Interviewer: A tryptophan on a short helix stands out at this site, alongside a leucine, a methionine and nearby tyrosines. The target is a rhodanese-like domain-containing protein.

Its sequence is: MKRLVYITILICSVQASLIAQKSPAQKQQQRYYRMVDDLLSHTVDEISVNDSIASDVIFLDSRSEKEYKISHIENARYVGYDDFDLSSIEDIDKTTELIVYCSVGYRSEKVAQKLKKAGYSNVKNLIGGVFDWTNQDKTVVDSLGNPTEAVHGYNPSWGKWLTKAKAVY

The starting minibinder, 73 residues long, is: KKLTEIAKKVRDLMYELRDEDENPDEANLREPASRFIEAVENGDDKKAEQHLRAFSVIVDTIFGEGSFAALLQ

Predicted starting complex, target first:
Amino acid sequence: MKRLVYITILICSVQASLIAQKSPAQKQQQRYYRMVDDLLSHTVDEISVNDSIASDVIFLDSRSEKEYKISHIENARYVGYDDFDLSSIEDIDKTTELIVYCSVGYRSEKVAQKLKKAGYSNVKNLIGGVFDWTNQDKTVVDSLGNPTEAVHGYNPSWGKWLTKAKAVY
Amino acid sequence: KKLTEIAKKVRDLMYELRDEDENPDEANLREPASRFIEAVENGDDKKAEQHLRAFSVIVDTIFGEGSFAALLQ
Repeated sequence: MKRLVYITILICSVQASLIAQKSPAQKQQQRYYRMVDDLLSHTVDEISVNDSIASDVIFLDSRSEKEYKISHIENARYVGYDDFDLSSIEDIDKTTELIVYCSVGYRSEKVAQKLKKAGYSNVKNLIGGVFDWTNQDKTVVDSLGNPTEAVHGYNPSWGKWLTKAKAVY
Repeated sequence: KKLTEIAKKVRDLMYELRDEDENPDEANLREPASRFIEAVENGDDKKAEQHLRAFSVIVDTIFGEGSFAALLQ
């Protein structure tokens, strides 16, 4: 029973076309962005760590409370995913630039969709999430506001995409 | 046609995983699987392919690179 769950996977040999002159680190980053691009539905505006981010943006953390407490983008407001409630951000003007993030961008895309439907006019999803944030050497803080290298990896399978932070569970 | 055959395999996998209450990895397959199957049933090939890409990423993350391709054989 469940043979499909426990498939012993035979990796079919497929030669991928190499994009010229990329280093191993650039190839891993490209592979990560390709994975994220395939995962997302692209139903909301997107922003990357590599884009120019205004200083008056509000980051919204759409992970679990446990994930947030381990570390988060500095000054990010916890809004959650399973427990997300619009009342938690009623104090935020609907024209404020909001960047929603989670681990890689999947959960935060859905939260960003809800914000758009609720009339928030300037909402973006952080593609690549907090994993990309820390892989690109940006700082996260713990619940006391102190910089940390720890990031909740969601689970061991997804945490493999963290390349610089210490994955915690 | 091809999407219909894939939908059968996705249904079979999700039936095998129906009891994974506390495994968030396997639970994350439910939404894209459901949306994929719904899109196939509605004849919306573009949405079906979009949801299938999300499903394949999650399968390969859980079971290792190449797992989704192996499922289709």

How do they meet?

Designer: Every structure and effect here comes from a computed prediction of the interface, with nothing measured. On the binder's third helix, T61 touches that tryptophan, target W158, while A54, V57 and I58 gather around target L39. From the second helix, binder D25, N28 and E31 make polar contacts with target N155, Y154 and K110, respectively. Each round is compared with the parent, the best design so far.

Interviewer: Estimate whether E16Y, E31W and S67L together improve, impair or maintain binding.

Designer: They likely impair it. Binder E31 forms a salt bridge with target K110, which tryptophan cannot do, while E16 and S67, on the first and fourth helices, have no stable contacts. The variant has no reliable placement, and the loss can't be assigned to one mutation.

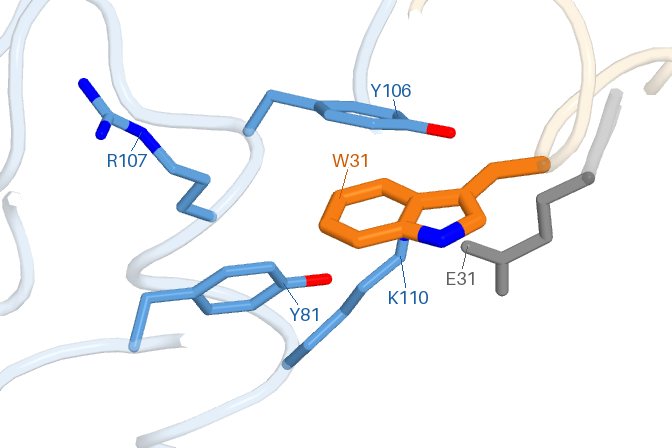
E31W overlaid on the parent's pose near target Y81, Y106, R107 and K110, with the old side chain gray, the new one orange and target residues blue. The close-ups each come from a single predicted structure, whose polar contacts are dashed; the text counts only contacts that most of the models share.

Interviewer: If I58F were made on the third helix, would the binder be expected to lose its grip?

Designer: No, its predicted grip tightens greatly. Isoleucine touches only target L39, whereas phenylalanine also reaches Y106 and W158, suggesting that the ring fills a hydrophobic hollow between them. Hydrogen bonds elsewhere rearrange, with binder N28 gaining target W158 and binder E31 gaining target Y81. This becomes the parent.

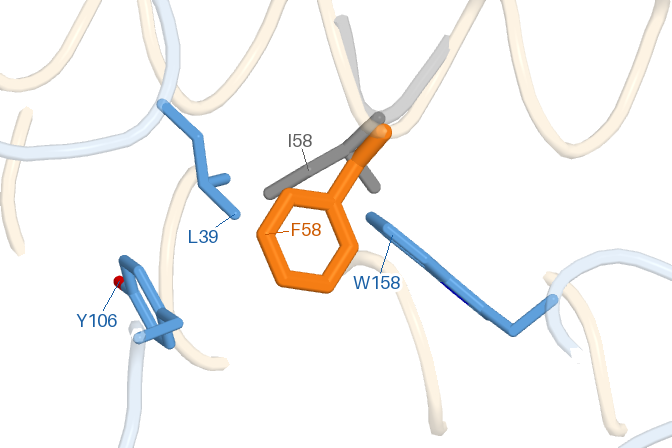
I58F with target L39, Y106 and W158.

Interviewer: Predict the effect of R35Q, H51T and A54W on complex formation.

Designer: It is predicted to be strongly disfavoured, with no dependable docking. In the parent, second-helix R35 lies against target K110. On the third helix, H51 has no lasting contact and A54 sits against target L39. Tryptophan may be too bulky for that spot, but its effect isn't isolated.

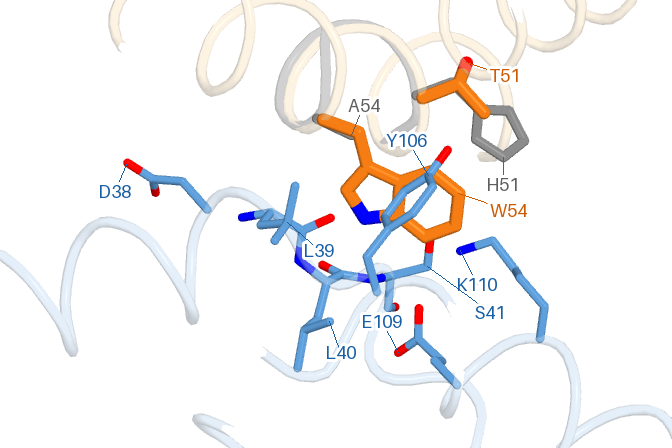
A54W and H51T overlaid on the parent's pose, with target D38, L39, S41 and Y106.

Interviewer: I'm tempted to drop F58A from the panel. Would that mean missing a better predicted binder?

Designer: No, drop it; predicted binding declines sharply. A methyl group cannot span target L39, Y106 and W158 as the ring does, and the binder no longer finds a clear position. That supports reading F58 as an anchor.

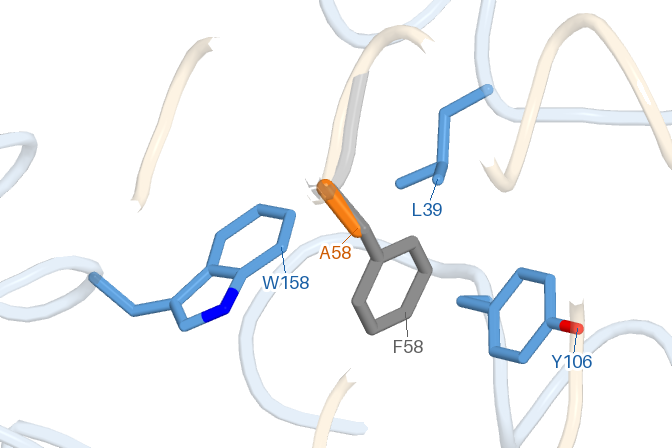
F58A overlaid on the parent's pose, with target L39, Y106 and W158.

Interviewer: Does the variant with N28S, E31D and A54E show enhanced predicted affinity over the parent?

Designer: No, it is predicted to be greatly diminished. The binder shifts, and position 28 trades hydrogen bonds with target Y154 and W158 for one with N155. The shorter D31 keeps target Y81 but loses Y106. Binder E54 gains a salt bridge to target K110, yet puts its charge near target E109 and hydrophobic L39. Any of these could outweigh the new bonds.

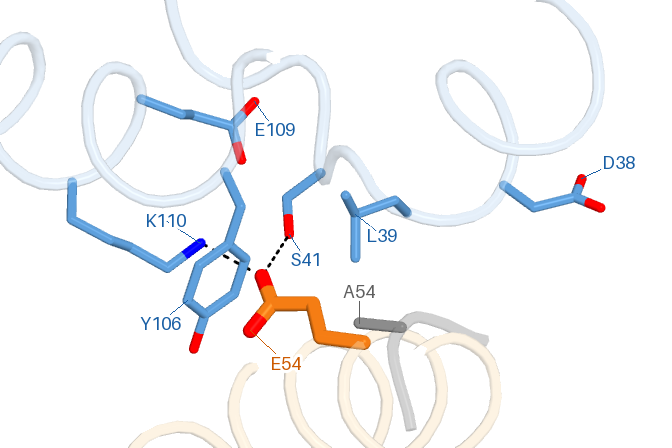
A54E with target D38, L39, S41, Y106, E109 and K110.

Interviewer: True or false: F58W would cost the binder some predicted binding.

Designer: True, much of it is predicted to be lost. Tryptophan still touches target L39, Y106 and W158, but the binder moves, and its N28 loses the hydrogen bond to target W158. The larger ring probably fits only by displacing its surroundings.

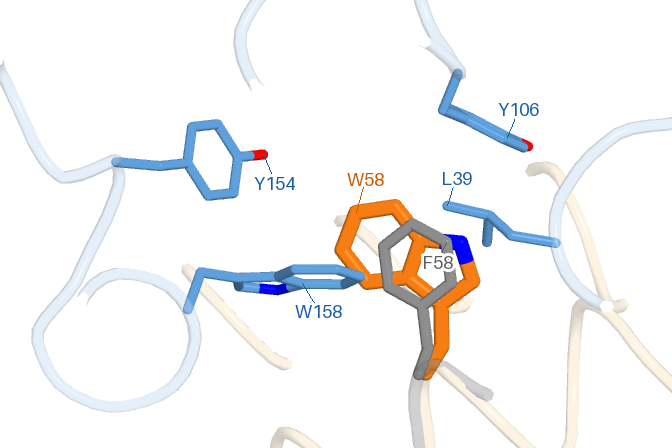
F58W with target L39, Y106, Y154 and W158.

Interviewer: Would you estimate that N28F, on the second helix, improves, impairs or maintains binding?

Designer: It likely maintains it. Hydrogen bonds to target Y154 and W158 give way to packing against Y154 and N155 as the binder repositions. The ring's contact may repay the lost bonds, but the parent keeps N28.

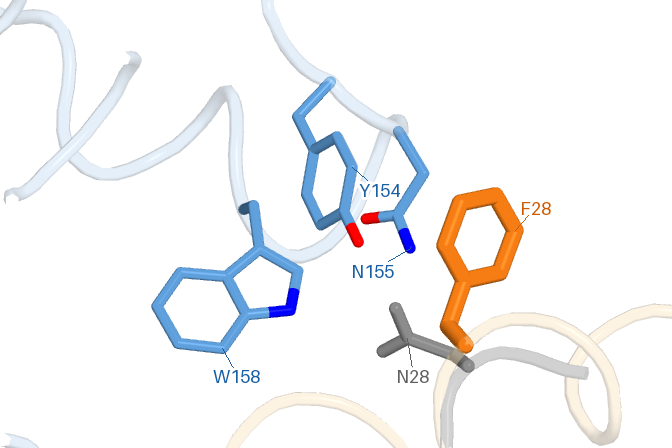
N28F with target Y154, N155 and W158.

Interviewer: With R35K, would the binder's modelled grip loosen?

Designer: Yes, it is expected to loosen greatly. Arginine rests against target K110, while lysine hardly reaches it. Both are positive, so charge alone can't explain this, and the small contact change doesn't account well for so large a drop.

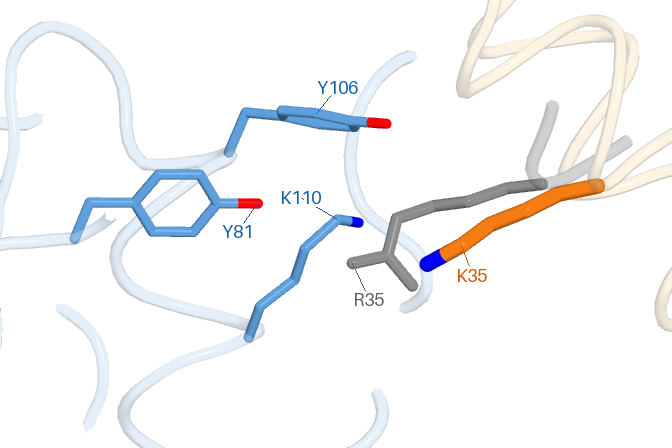
R35K with target Y81, Y106 and K110.

Interviewer: What do you predict for complex formation with R35W?

Designer: It is predicted to be disfavoured. Tryptophan leans on target K110 as arginine does. Binder N28 loses its bond to target W158, while binder D25 gains bonds to target N155 and S157, so the contacts give no clear cause.

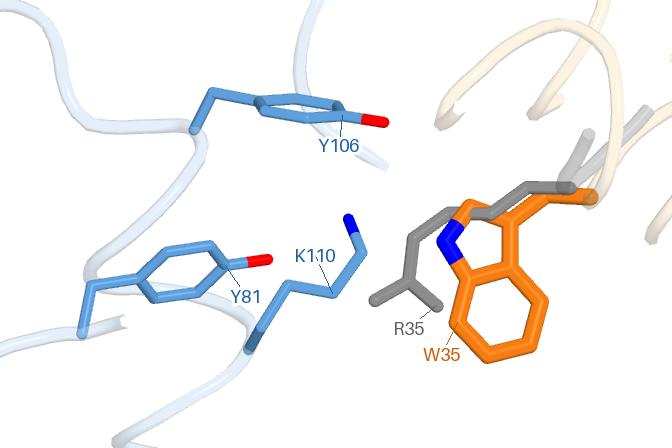
R35W with target Y81, Y106 and K110.

Interviewer: Suppose I drop the combination of E31L, R35Q and F58L. Would I miss a better predicted binder?

Designer: No, computed binding falls steeply, and no trustworthy arrangement emerges. Leucine at 31 cannot hydrogen-bond to target Y81, glutamine replaces the arginine beside target K110, and leucine at 58 lacks the ring that reaches target Y106 and W158. Their costs can't be separated.

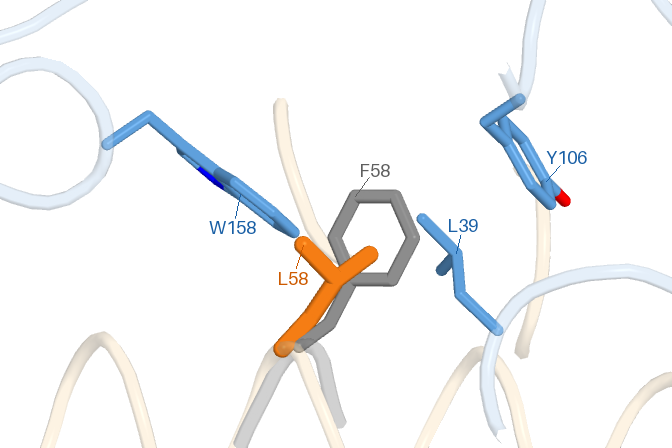
F58L overlaid on the parent's pose, with target L39, Y106 and W158.

Interviewer: Does R35E enhance the computed affinity?

Designer: No, it is predicted to be comparable. Glutamate replaces simple contact with target K110 by a salt bridge, and hydrogen-bonds to target Y106. Opposite charges suit each other, but binder N28 loses its bond to target W158 and binder E31 its packing against target Y81, perhaps cancelling the gain. R35 stays.

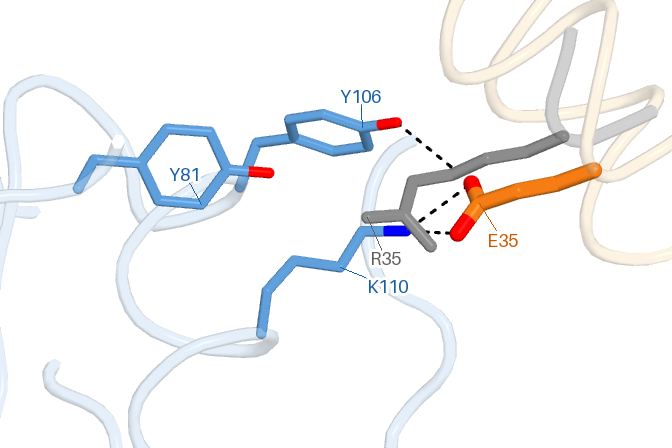
R35E with target Y81, Y106 and K110.

Interviewer: True or false: E65Q, in a binder loop, would cost some modelled binding.

Designer: True, modelled binding weakens. Glutamate only grazes target R31, and glutamine has no persistent contact. Removing the negative charge may sacrifice a longer-range attraction to that arginine, though the evidence is thin.

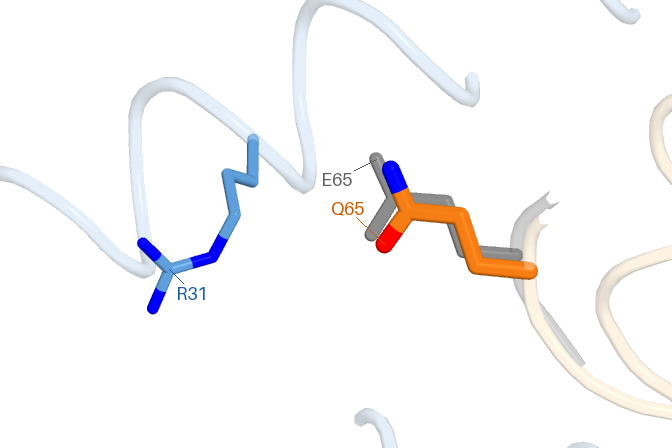
E65Q with target R31.

Interviewer: What is your estimate for V57F on the third helix: is binding improved, impaired or maintained?

Designer: Likely impaired, and severely. Valine nestles among target M35, D38 and L39, whereas the phenylalanine variant can't be placed with confidence. A compact side chain seems to suit this close approach between helices.

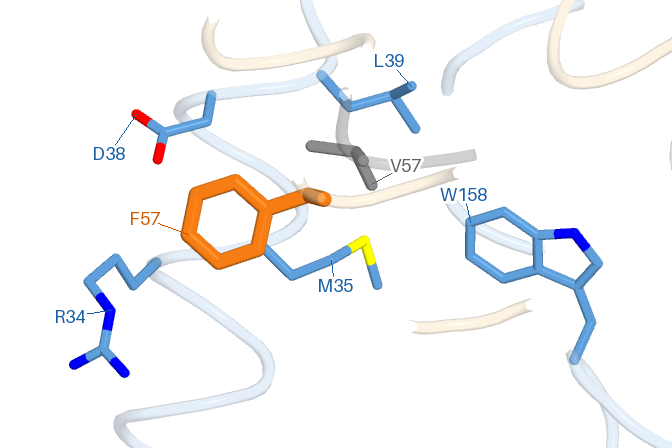
V57F with target R34, M35, D38, L39 and W158.

Interviewer: If P32H were made on the second helix, would the predicted grip slacken?

Designer: No, it is predicted to tighten. Proline just brushes target Y106, while histidine hydrogen-bonds to it. The binder resettles, its D25 bonding to target N155 and W158, while its N28 loses the bond to W158 and its E31 leaves target Y81. Both the new bonds and the removal of a proline from a helix may help. This is the new parent.

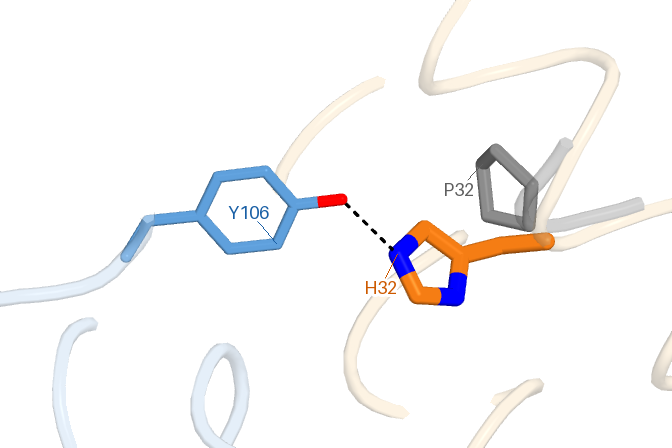
P32H with target Y106, the old binder overlaid on the new pose.

Interviewer: Predict how D60N, on the third helix, affects complex formation.

Designer: It is predicted to leave it essentially unaffected. The pose moves, but neither aspartate nor asparagine engages the target consistently, which fits the lack of change. The parent stays as it is.

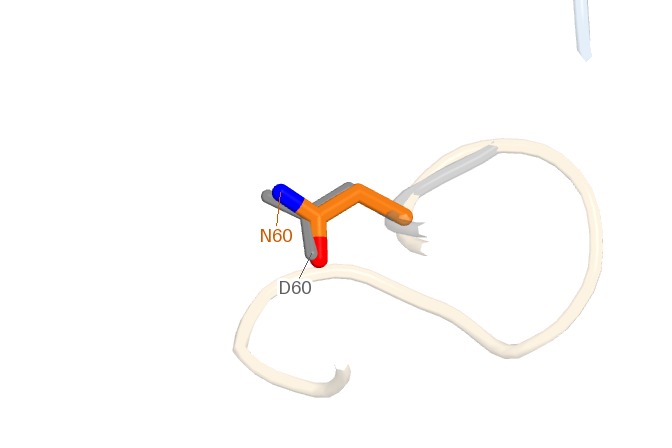
D60N, with no target residue close enough to be drawn.

Interviewer: I'm inclined to leave out the variant with V57L, F58L and A70W. Would a better predicted binder go with it?

Designer: No, expected binding declines heavily, and the docking becomes uncertain. In the parent, V57 and F58 together cover target M35, D38, L39, Y106 and W158, while fourth-helix A70 touches target V14. The leucines keep the hydrophobicity but alter the shape, and tryptophan adds bulk. Either kind of change could be responsible.

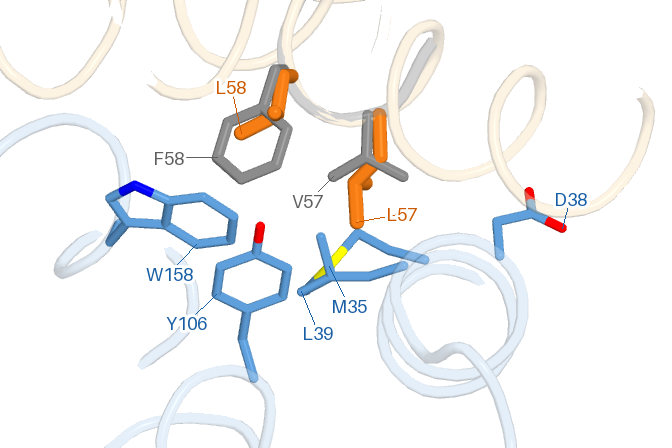
V57L and F58L overlaid on the parent's pose, with target M35, D38, L39, Y106 and W158.

Interviewer: Do K1M, D21P and D60N together raise predicted affinity over the parent?

Designer: Yes, predicted affinity is enhanced, and all three carry forward. None of these positions holds a stable target contact before or after, but the binder shifts and its H32 now packs against target Y106. D60N alone changes little, which points to the loop mutations at 1 and 21 or to the combination. Proline might stiffen its loop, though the contacts don't establish that.

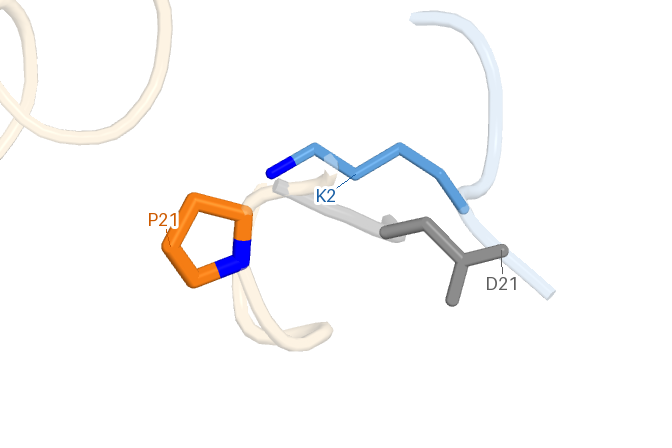
D21P with target K2, the old binder overlaid on the new pose.

Interviewer: True or false: V57W would give up some computed binding.

Designer: True, computed binding drops. Tryptophan reaches target R31, R34 and W161 and hydrogen-bonds to D38, but gives up valine's contacts with target L39 and W158. The binder moves, and its A54 loses a backbone hydrogen bond to target D38. The wider reach apparently doesn't repay the lost central packing.

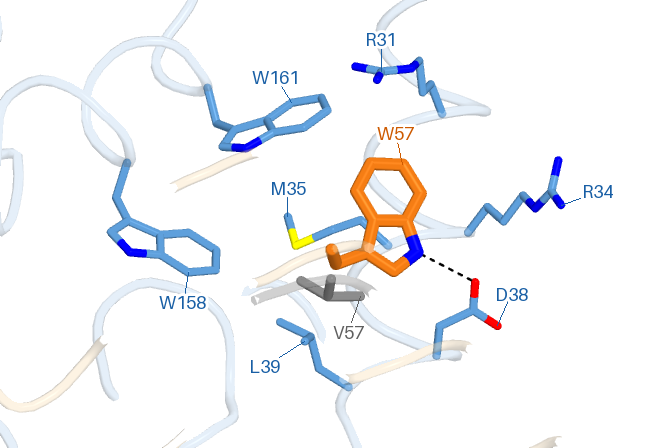
V57W with target R31, R34, M35, D38, L39, W158 and W161.

Interviewer: Which design comes out best overall?

Designer: The one carrying K1M, D21P, P32H, I58F and D60N. It is predicted to bind far better than the start, with a confidently modelled interface.

Its sequence is: MKLTEIAKKVRDLMYELRDEPENPDEANLREHASRFIEAVENGDDKKAEQHLRAFSVFVNTIFGEGSFAALLQ

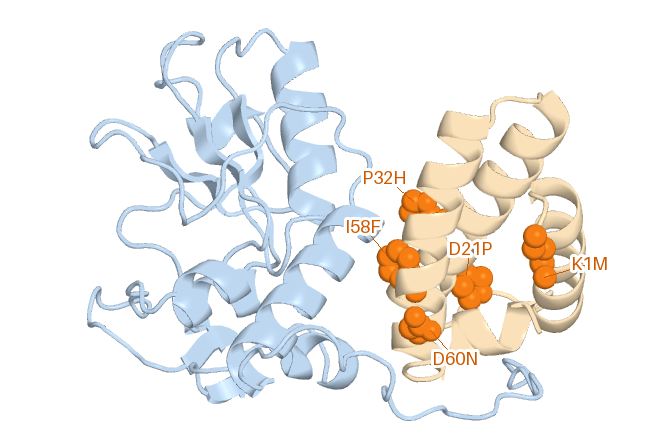
The whole final complex, with the target pale blue, the binder pale orange and side chains that differ from the start as orange spheres.

Interviewer: So what does this target want from a binder?

Designer: The predictions favour a closely fitted hydrophobic face on the third helix. Phenylalanine at 58 spans target L39, Y106 and W158, and a compact valine at 57 meets target M35, D38, L39 and W158. Beside them, the small A54 brings the binder's backbone up to target D38, and T61 rests on target W158. On the second helix they favour hydrogen-bonding side chains: histidine at 32 for target Y106, with aspartate at 25 meeting target N155 and W158.

On an earlier parent, binder position 28 tolerates phenylalanine and position 35 glutamate. The predictions argue against lysine or tryptophan at 35, glutamine in place of E65, aromatic bulk at 57, and either shrinking or enlarging the phenylalanine at 58.